# Refining a minibinder against a Roseateles HAD domain-containing protein

The surface this binder covers is a largely helical patch on a HAD domain-containing protein from Roseateles, where leucines lie among polar and charged side chains and loops border the helices. The 66-residue binder meets it with two helices. All structures and outcomes described here are computed, and none has been measured.

Target sequence: MTCRVARRPFDRLALEIPAEVLASTGQFDRFLLLDFDGVLHPAQAHAELGSVRPPLKEQPAAGLFIHTDQLAEQLAPYAAVGLVVHSSWRMTHIDAEIRRLLGPVGDRLVGATDRGLDGELSILQFARRLRLDPSMFRVLDDQPELLPHLVEADVVIACDPARGVSNQTAWARLEYWLSSSGSD

Starting binder: MREERELERLADIAERHMRNLRARLERRLRSGAISPEEAERELAEAEQELEAILEFFKRFLESADQ

Predicted structure:
């Protein structure tokens, strides 16, 4: 089977996994798939905005993306961990905007899950394309009930929607995976 | 077997995805946003991709049971 990066017709604001990222898997050997709302900021911060998102410059002041420094600190010893966007934000923002919002972890961004497949299907597509086994990735999400097959495979780190990645249990589960051997 | 039930549930999700995709493509065909050839290609590619995902998931669950 030929490895193929499919790009779907869509507006130019969407982030997609580039073909060169798939070809350059040697830079990163493990992946953290990120939702944003309820993960990088409290779900309440997004909910209070409804369907309107402020301009990029105003988003941190609105309480968005407030946990990126903490994530950067936790990931710092683990240079080979790449980030993949699995968030509705990939429908409305281009990769340059997402990279900027991710702040100190923006240089780890390798791409996003497919916009045309939702939920678990897009995550499984990503894992298949990169030939990942369950030790090679984790999904950070505040709604694990929407990912039942990935929960069954024990690759979901559930975040408390109010605290996101700052929740002690989520932090500890992430640290356990980060500090573990990924090759077995 | 538990793994067979999970695979059947994922297959049902994939079938629902294909149904929704077909409905979206039909609307785009009516509006002229896509050609019949583009719609047929998109359906074929999605069907092939979902089949590959189901096969991958079967092996993925076997790896996770270690």
């Amino acid at each position: 089977m030929t490895c193929r990066v499919a790009r779907r017709p869509f507006d130019r604001l969407a982030l997609e996994i580039p073909a060169e990222v798939l070809a350059s898997t040697g830079q990163f050997d493990r992946f953290l798939l990120l939702d944003f709302d309820g993960v990088l900021h409290p779900a309440q911060a997004h909910a209070e905005l409804g369907s309107v998102r402020p301009p990029l410059k105003e988003q941190p002041a609105a309480g968005l993306f407030i946990h990126t420094d903490q994530l950067a600190e936790q990931l710092a010893p683990y240079a080979a961990v790449g980030l993949v966007v699995h968030s509705s934000w990939r429908m409305t923002h281009i990769d340059a905007e997402i990279r900027r919002l991710l702040g100190p972890v923006g240089d780890r961004l390798v791409g996003a899950t497919d916009r045309g497949l939702d939920g678990e299907l897009s995550i499984l597509q990503f894992a298949r394309r990169l030939r990942l086994d369950p030790s090679m990735f984790r999904v950070l999400d505040d709604q694990p009930e929407l990912l039942p097959h990935l929960v069954e495979a024990d690759v979901v780190i559930a975040c408390d929607p109010a605290r996101g990645v700052s929740n002690q249990t989520a932090w500890a589960r992430l640290e356990y995976w980060l500090s573990s051997s990924g090759s077995d | 077997m538990r793994e067979e039930r999970e695979l059947e549930r994922l297959a049902d999700i994939a079938e629902r995805h294909m149904r929704n995709l077909r409905a979206r493509l039909e609307r785009r065909l009516r509006s002229g946003a896509i050609s019949p050839e583009e719609a047929e290609r998109e359906l074929a590619e999605a069907e092939q991709e979902l089949e590959a995902i189901l096969e991958f998931f079967k092996r993925f669950l076997e790896s996770a049971d270690q």

Residues numbered above 100 belong to the target, and the rest to the binder. The binder's first helix runs past Leu117, Leu121, His149 and Glu152, while its second crosses Leu124 and Arg128 to reach Pro134 and Ala153. Each candidate is made from, and compared with, the parent sequence, meaning the best design so far.

## 1. Position 63

The candidate has isoleucine in place of Ser63, which lies late in the second helix against the target's Pro134.

It is superior by the score and becomes the parent sequence. Ile63 keeps the proline contact and also reaches Asp133. A larger nonpolar side chain probably covers this loop better than serine can.

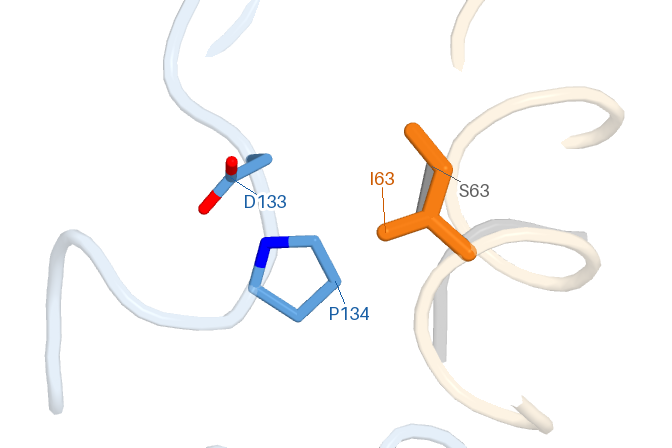
Isoleucine in place of Ser63 beside Asp133 and Pro134, with the old side chain gray, the new one orange and target residues blue. Each close-up shows one of several predicted models, with close polar atoms joined by dashes; the description keeps to bonds found in a majority of the models.

## 2. Positions 53 and 63

Arginine goes in place of Ile53, which rests on Leu124 and Gln125, and leucine in place of Ile63, which meets Asp133 and Pro134.

By the score this pair is far inferior, and the binder cannot be placed reliably. Arginine is the likelier cause, since it brings charge to a leucine surface near the target's Arg128, but the swaps are not tested separately.

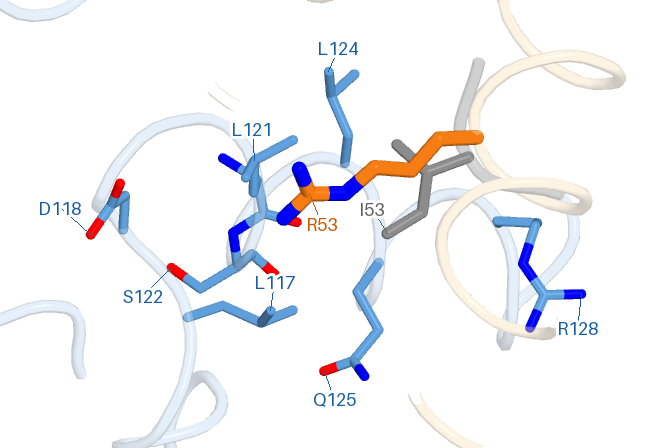
Arginine in place of Ile53, overlaid on the parent's pose near Leu121, Leu124, Gln125 and Arg128.

## 3. Positions 2 and 60

This candidate carries asparagine in place of both Arg2 and Phe60. The arginine forms a salt bridge with Glu152, and the phenylalanine nestles among Asp133, Pro134, Phe137, Ala153 and Val155.

The result is far inferior by the score. Asn2 has no lasting hold on the target, Asn60 only grazes Pro134, and the binder's Glu6, Phe57 and Ile63 also lose contacts. Emptying a mostly nonpolar hollow is probably costly, though the lost salt bridge may contribute.

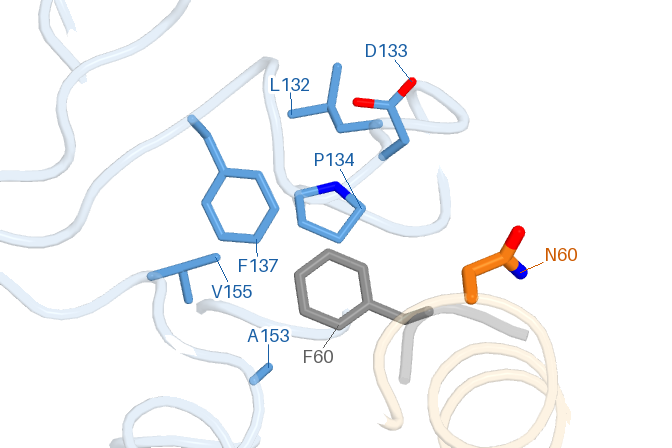
Asparagine in place of Phe60, with Pro134, Phe137, Ala153 and Val155.

## 4. Position 56

Lysine is tried in place of Phe56, whose ring lies on Leu124, Ala127 and Arg128 midway along the interface.

This swap alone leaves the candidate far inferior by the score, with no dependable binding arrangement. Lysine presumably cannot replace the ring's broad nonpolar face, and its charge may be repelled by Arg128.

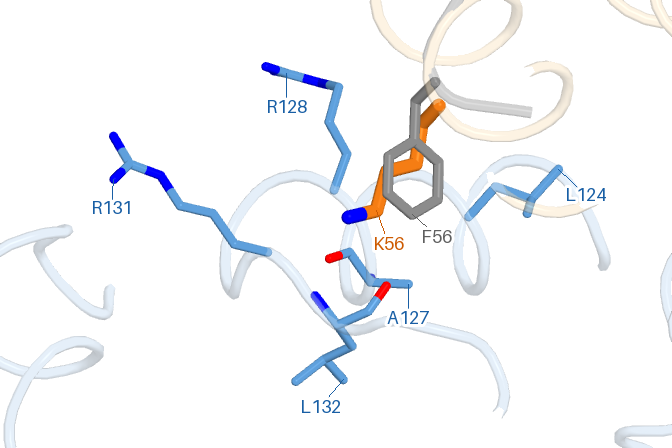
Lysine in place of Phe56, overlaid on the parent's pose near Leu124, Ala127 and Arg128.

## 5. Position 61

Here phenylalanine stands in place of Leu61, a second-helix residue in contact with Ala153.

The score marks the candidate as inferior. Phe61 meets Glu152 instead, while Phe60 loses Asp133 and Ala64 loses Ala153. The ring may be too bulky, nudging the end of the helix out of position.

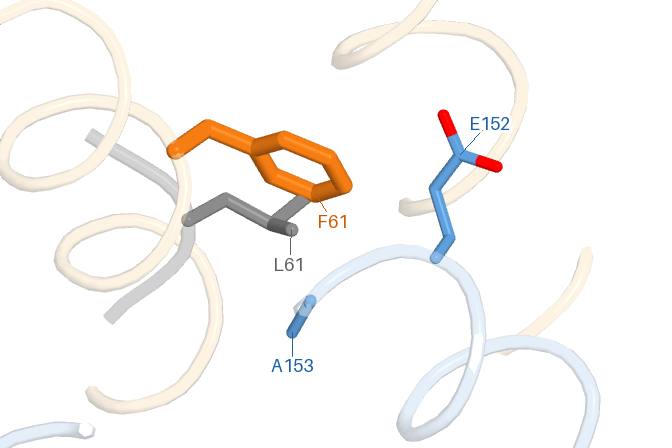
Phenylalanine in place of Leu61, beside Glu152 and Ala153.

## 6. Position 2

The swap is lysine in place of Arg2, the partner of Glu152 at the start of the first helix.

The two designs are about level by the score, so the parent sequence stays. Lys2 preserves both the contact and the salt bridge, suggesting that either positive side chain serves.

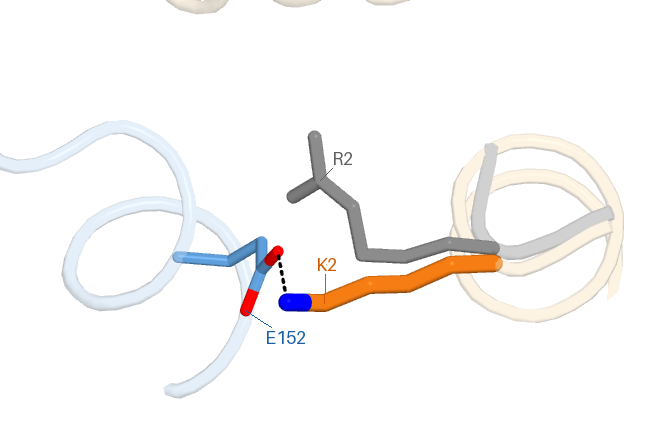
Lysine in place of Arg2, next to Glu152.

## 7. Positions 13 and 49

Valine goes in place of Ile13, which touches Leu121, and aspartate in place of Glu49, which lies against Gln125, hydrogen-bonds to it and forms salt bridges with Arg128 and Arg129.

Superior by the score, this candidate is the new parent sequence. Val13 still touches Leu121, and Asp49 keeps the hydrogen bond and the Arg128 bridge but not the one to Arg129. The binder's His17 gains Leu121, while Glu6 loses a backbone hydrogen bond to His149. Shorter side chains may let the helices settle differently, but the contacts do not clearly explain the gain or assign it to either swap.

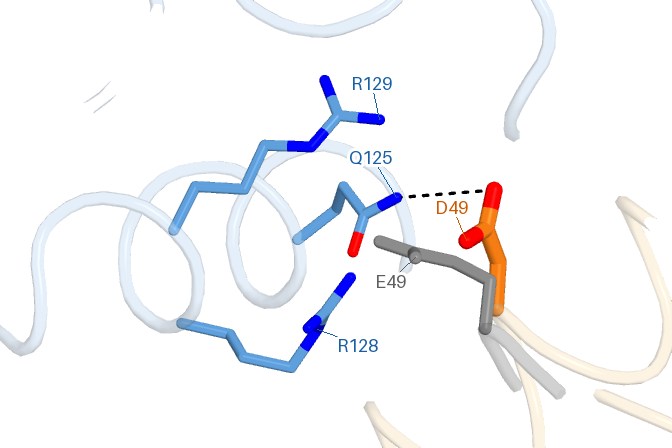
Aspartate in place of Glu49, with Gln125, Arg128 and Arg129.

## 8. Position 45

The candidate has aspartate in place of Glu45, a second-helix residue with no persistent target contact.

The score is essentially unchanged, and the swap is not kept. Asp45 also stays clear of the target, which probably explains the tolerance. Phe60 picks up Val155 and Leu61 picks up Ala153, without evident benefit.

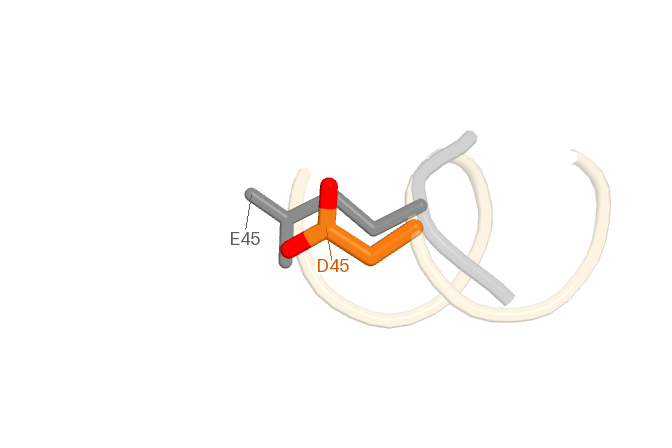
Aspartate in place of Glu45, with no target residue close enough to draw.

## 9. Positions 9 and 14

In the first helix, serine goes in place of Arg9, which leans on His149, and proline in place of Ala14, which just brushes Leu121.

The candidate proves far inferior by the score. Ser9 hydrogen-bonds to His149 and Phe60 gains Val155, but Pro14 makes no lasting contact, Arg2 no longer rests against Glu152, and Leu10 leaves Leu124. Proline lacks the backbone hydrogen a helix needs, so distortion is a plausible cause, although serine may share the blame.

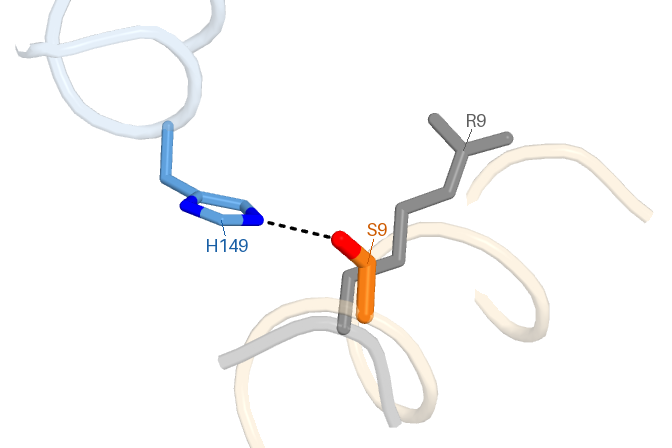
Serine in place of Arg9, beside His149.

## 10. Positions 53 and 60

Leucine is set in place of Ile53, over Leu124 and Gln125, and tyrosine in place of Phe60, in the hollow formed by Asp133, Pro134, Phe137 and Ala153.

By the score the design is far inferior, and its position on the target is uncertain. Both swaps are chemically modest, so at least one site seems to demand a close fit, whether isoleucine's branching or a ring without a hydroxyl.

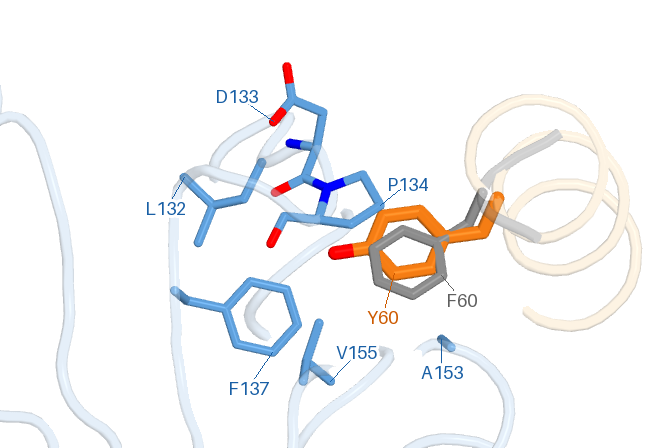
Tyrosine in place of Phe60, among Asp133, Pro134, Phe137 and Ala153.

## 11. Positions 10 and 53

This candidate has histidine in place of Leu10 and glutamine in place of Ile53. Both old residues touch Leu124. Leu10 also contacts His149, including through a backbone hydrogen bond, and Ile53 meets Gln125.

It comes out far inferior by the score, with no trustworthy placement. Polar groups probably cover Leu124 poorly, though either swap could be responsible.

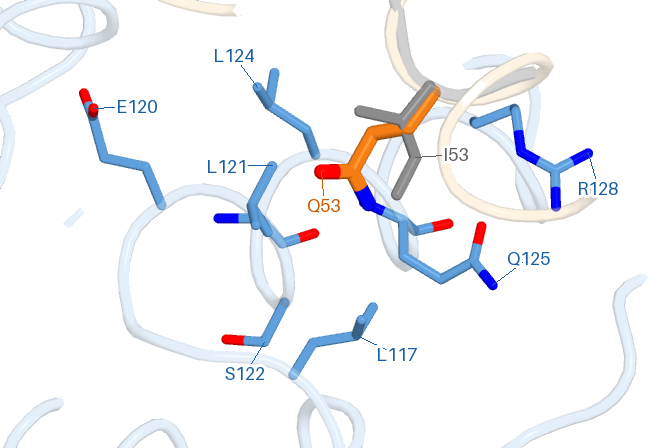
Glutamine in place of Ile53, overlaid on the parent's pose near Leu121, Leu124 and Gln125.

## 12. Positions 10 and 64

Glutamate goes in place of Leu10, the neighbor of Leu124 and His149, and leucine in place of Ala64, which sits against Pro134 and Ala153.

The score puts this candidate far below its parent. Glu10 retains only a glancing contact with His149, whereas Leu64 keeps alanine's partners. Losing nonpolar cover on Leu124 is the likelier explanation, but crowding at position 64 cannot be excluded.

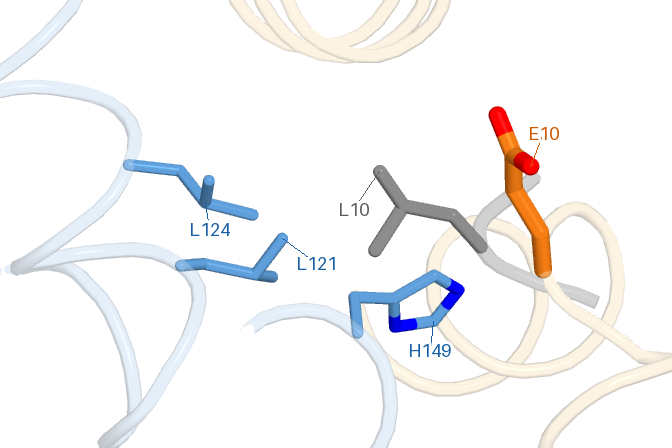
Glutamate in place of Leu10, with Leu121, Leu124 and His149.

## 13. Position 49

Leucine is tried in place of Asp49, which hydrogen-bonds to Gln125 and pairs with Arg128.

Neither design is clearly superior by the score, and aspartate stays. Leu49 gives up both polar interactions and rests on Leu117. The new nonpolar contact may offset the loss, or the polar links may simply contribute little.

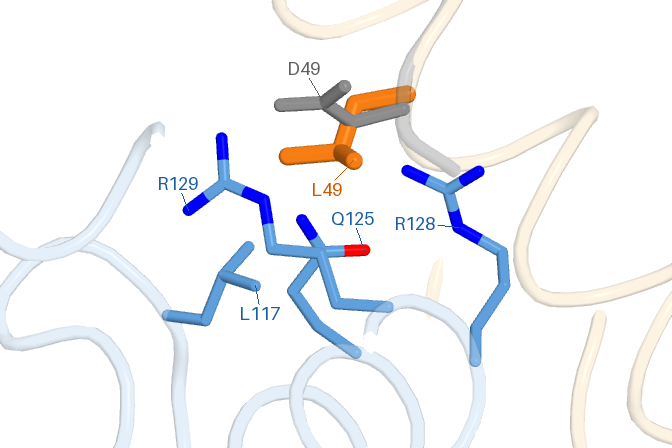
Leucine in place of Asp49, with Leu117, Gln125, Arg128 and Arg129.

## 14. Positions 6 and 61

The swaps are leucine in place of Glu6 and isoleucine in place of Leu61. Glu6 touches His149 and Glu152, close to the latter's like charge, while Leu61 only skims Ala153 in this parent.

The candidate is superior by the score, and both swaps carry forward. Leu6 keeps both partners and makes a backbone hydrogen bond to His149. Ile61 settles against Ala153, although Arg2 lies less closely against Glu152. Relief of charge repulsion and a snugger fit at Ala153 may both help, but their shares are unknown.

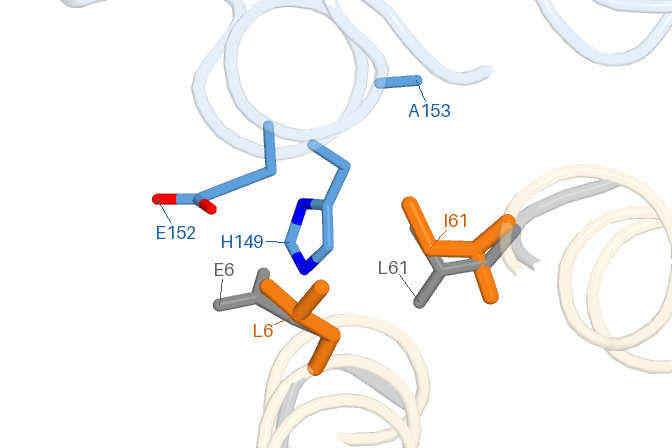
Leucine in place of Glu6 and isoleucine in place of Leu61, with His149, Glu152 and Ala153.

## 15. Positions 50 and 60

Phenylalanine goes in place of Leu50, which touches Leu121, and tyrosine in place of Phe60, which contacts Asp133, Pro134, Phe137 and Ala153.

This design is far inferior by the score. Phe50 adds Leu117, and Tyr60 hydrogen-bonds to the backbone of Leu132 but loses Ala153. His17 shifts from Leu117 to Asp118, and Arg2 and Asp49 lose their hydrogen bonds to Glu152 and Gln125. The larger side chains may displace the binder. Tyr60 also appears in candidate 10, which makes it suspect, but it is never tested alone.

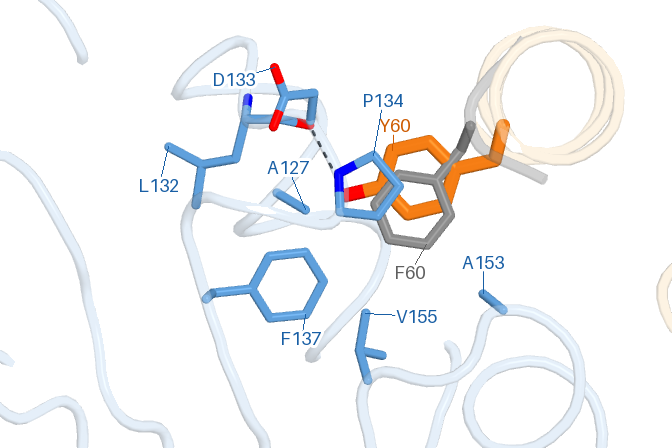
Tyrosine in place of Phe60, with Leu132, Asp133, Pro134, Phe137 and Ala153.

## The best design

Candidate 14 is the best overall, far superior to the start by the score, and its interface is predicted with confidence. It combines Leu6, Val13, Asp49, Ile61 and Ile63.

Final binder: MREERLLERLADVAERHMRNLRARLERRLRSGAISPEEAERELAEAEQDLEAILEFFKRFIEIADQ

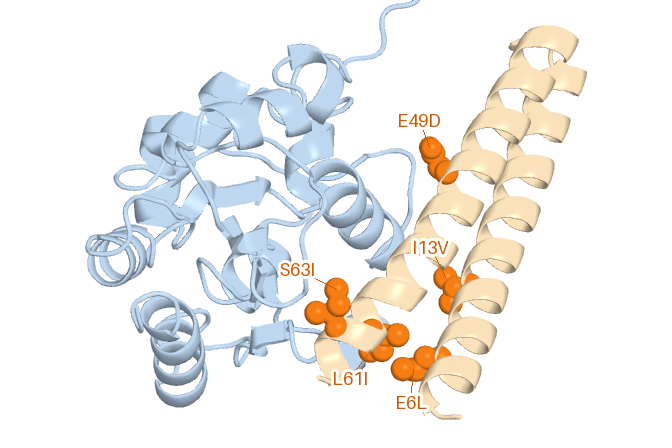
The final complex, with the target pale blue, the binder pale orange and side chains that differ from the start as orange spheres.

## What this target wants

The predictions favor a nonpolar center, with the binder's Leu10, Ile53 and Phe57 over Leu124, Phe56 against Ala127 and Arg128, and Phe60 between Pro134, Phe137 and Ala153. Phe56 has the most direct support, since positions 10, 53 and 60 change only in pairs and position 57 is untested.

Around this center they favor aliphatic residues: Val13 and Leu50 at Leu121, Leu6 near His149 and Glu152, Ile61 at Ala153 and Ile63 on the Pro134 loop. The edges are more forgiving, accepting arginine or lysine at position 2, aspartate or leucine at 49, and either acid at 45.

The predictions argue against charged or polar side chains in the center, an aromatic ring at 61 and, less certainly, proline within the first helix. Even leucine at 53 and tyrosine at 60 call for caution, as they occur only in candidates that fare far worse.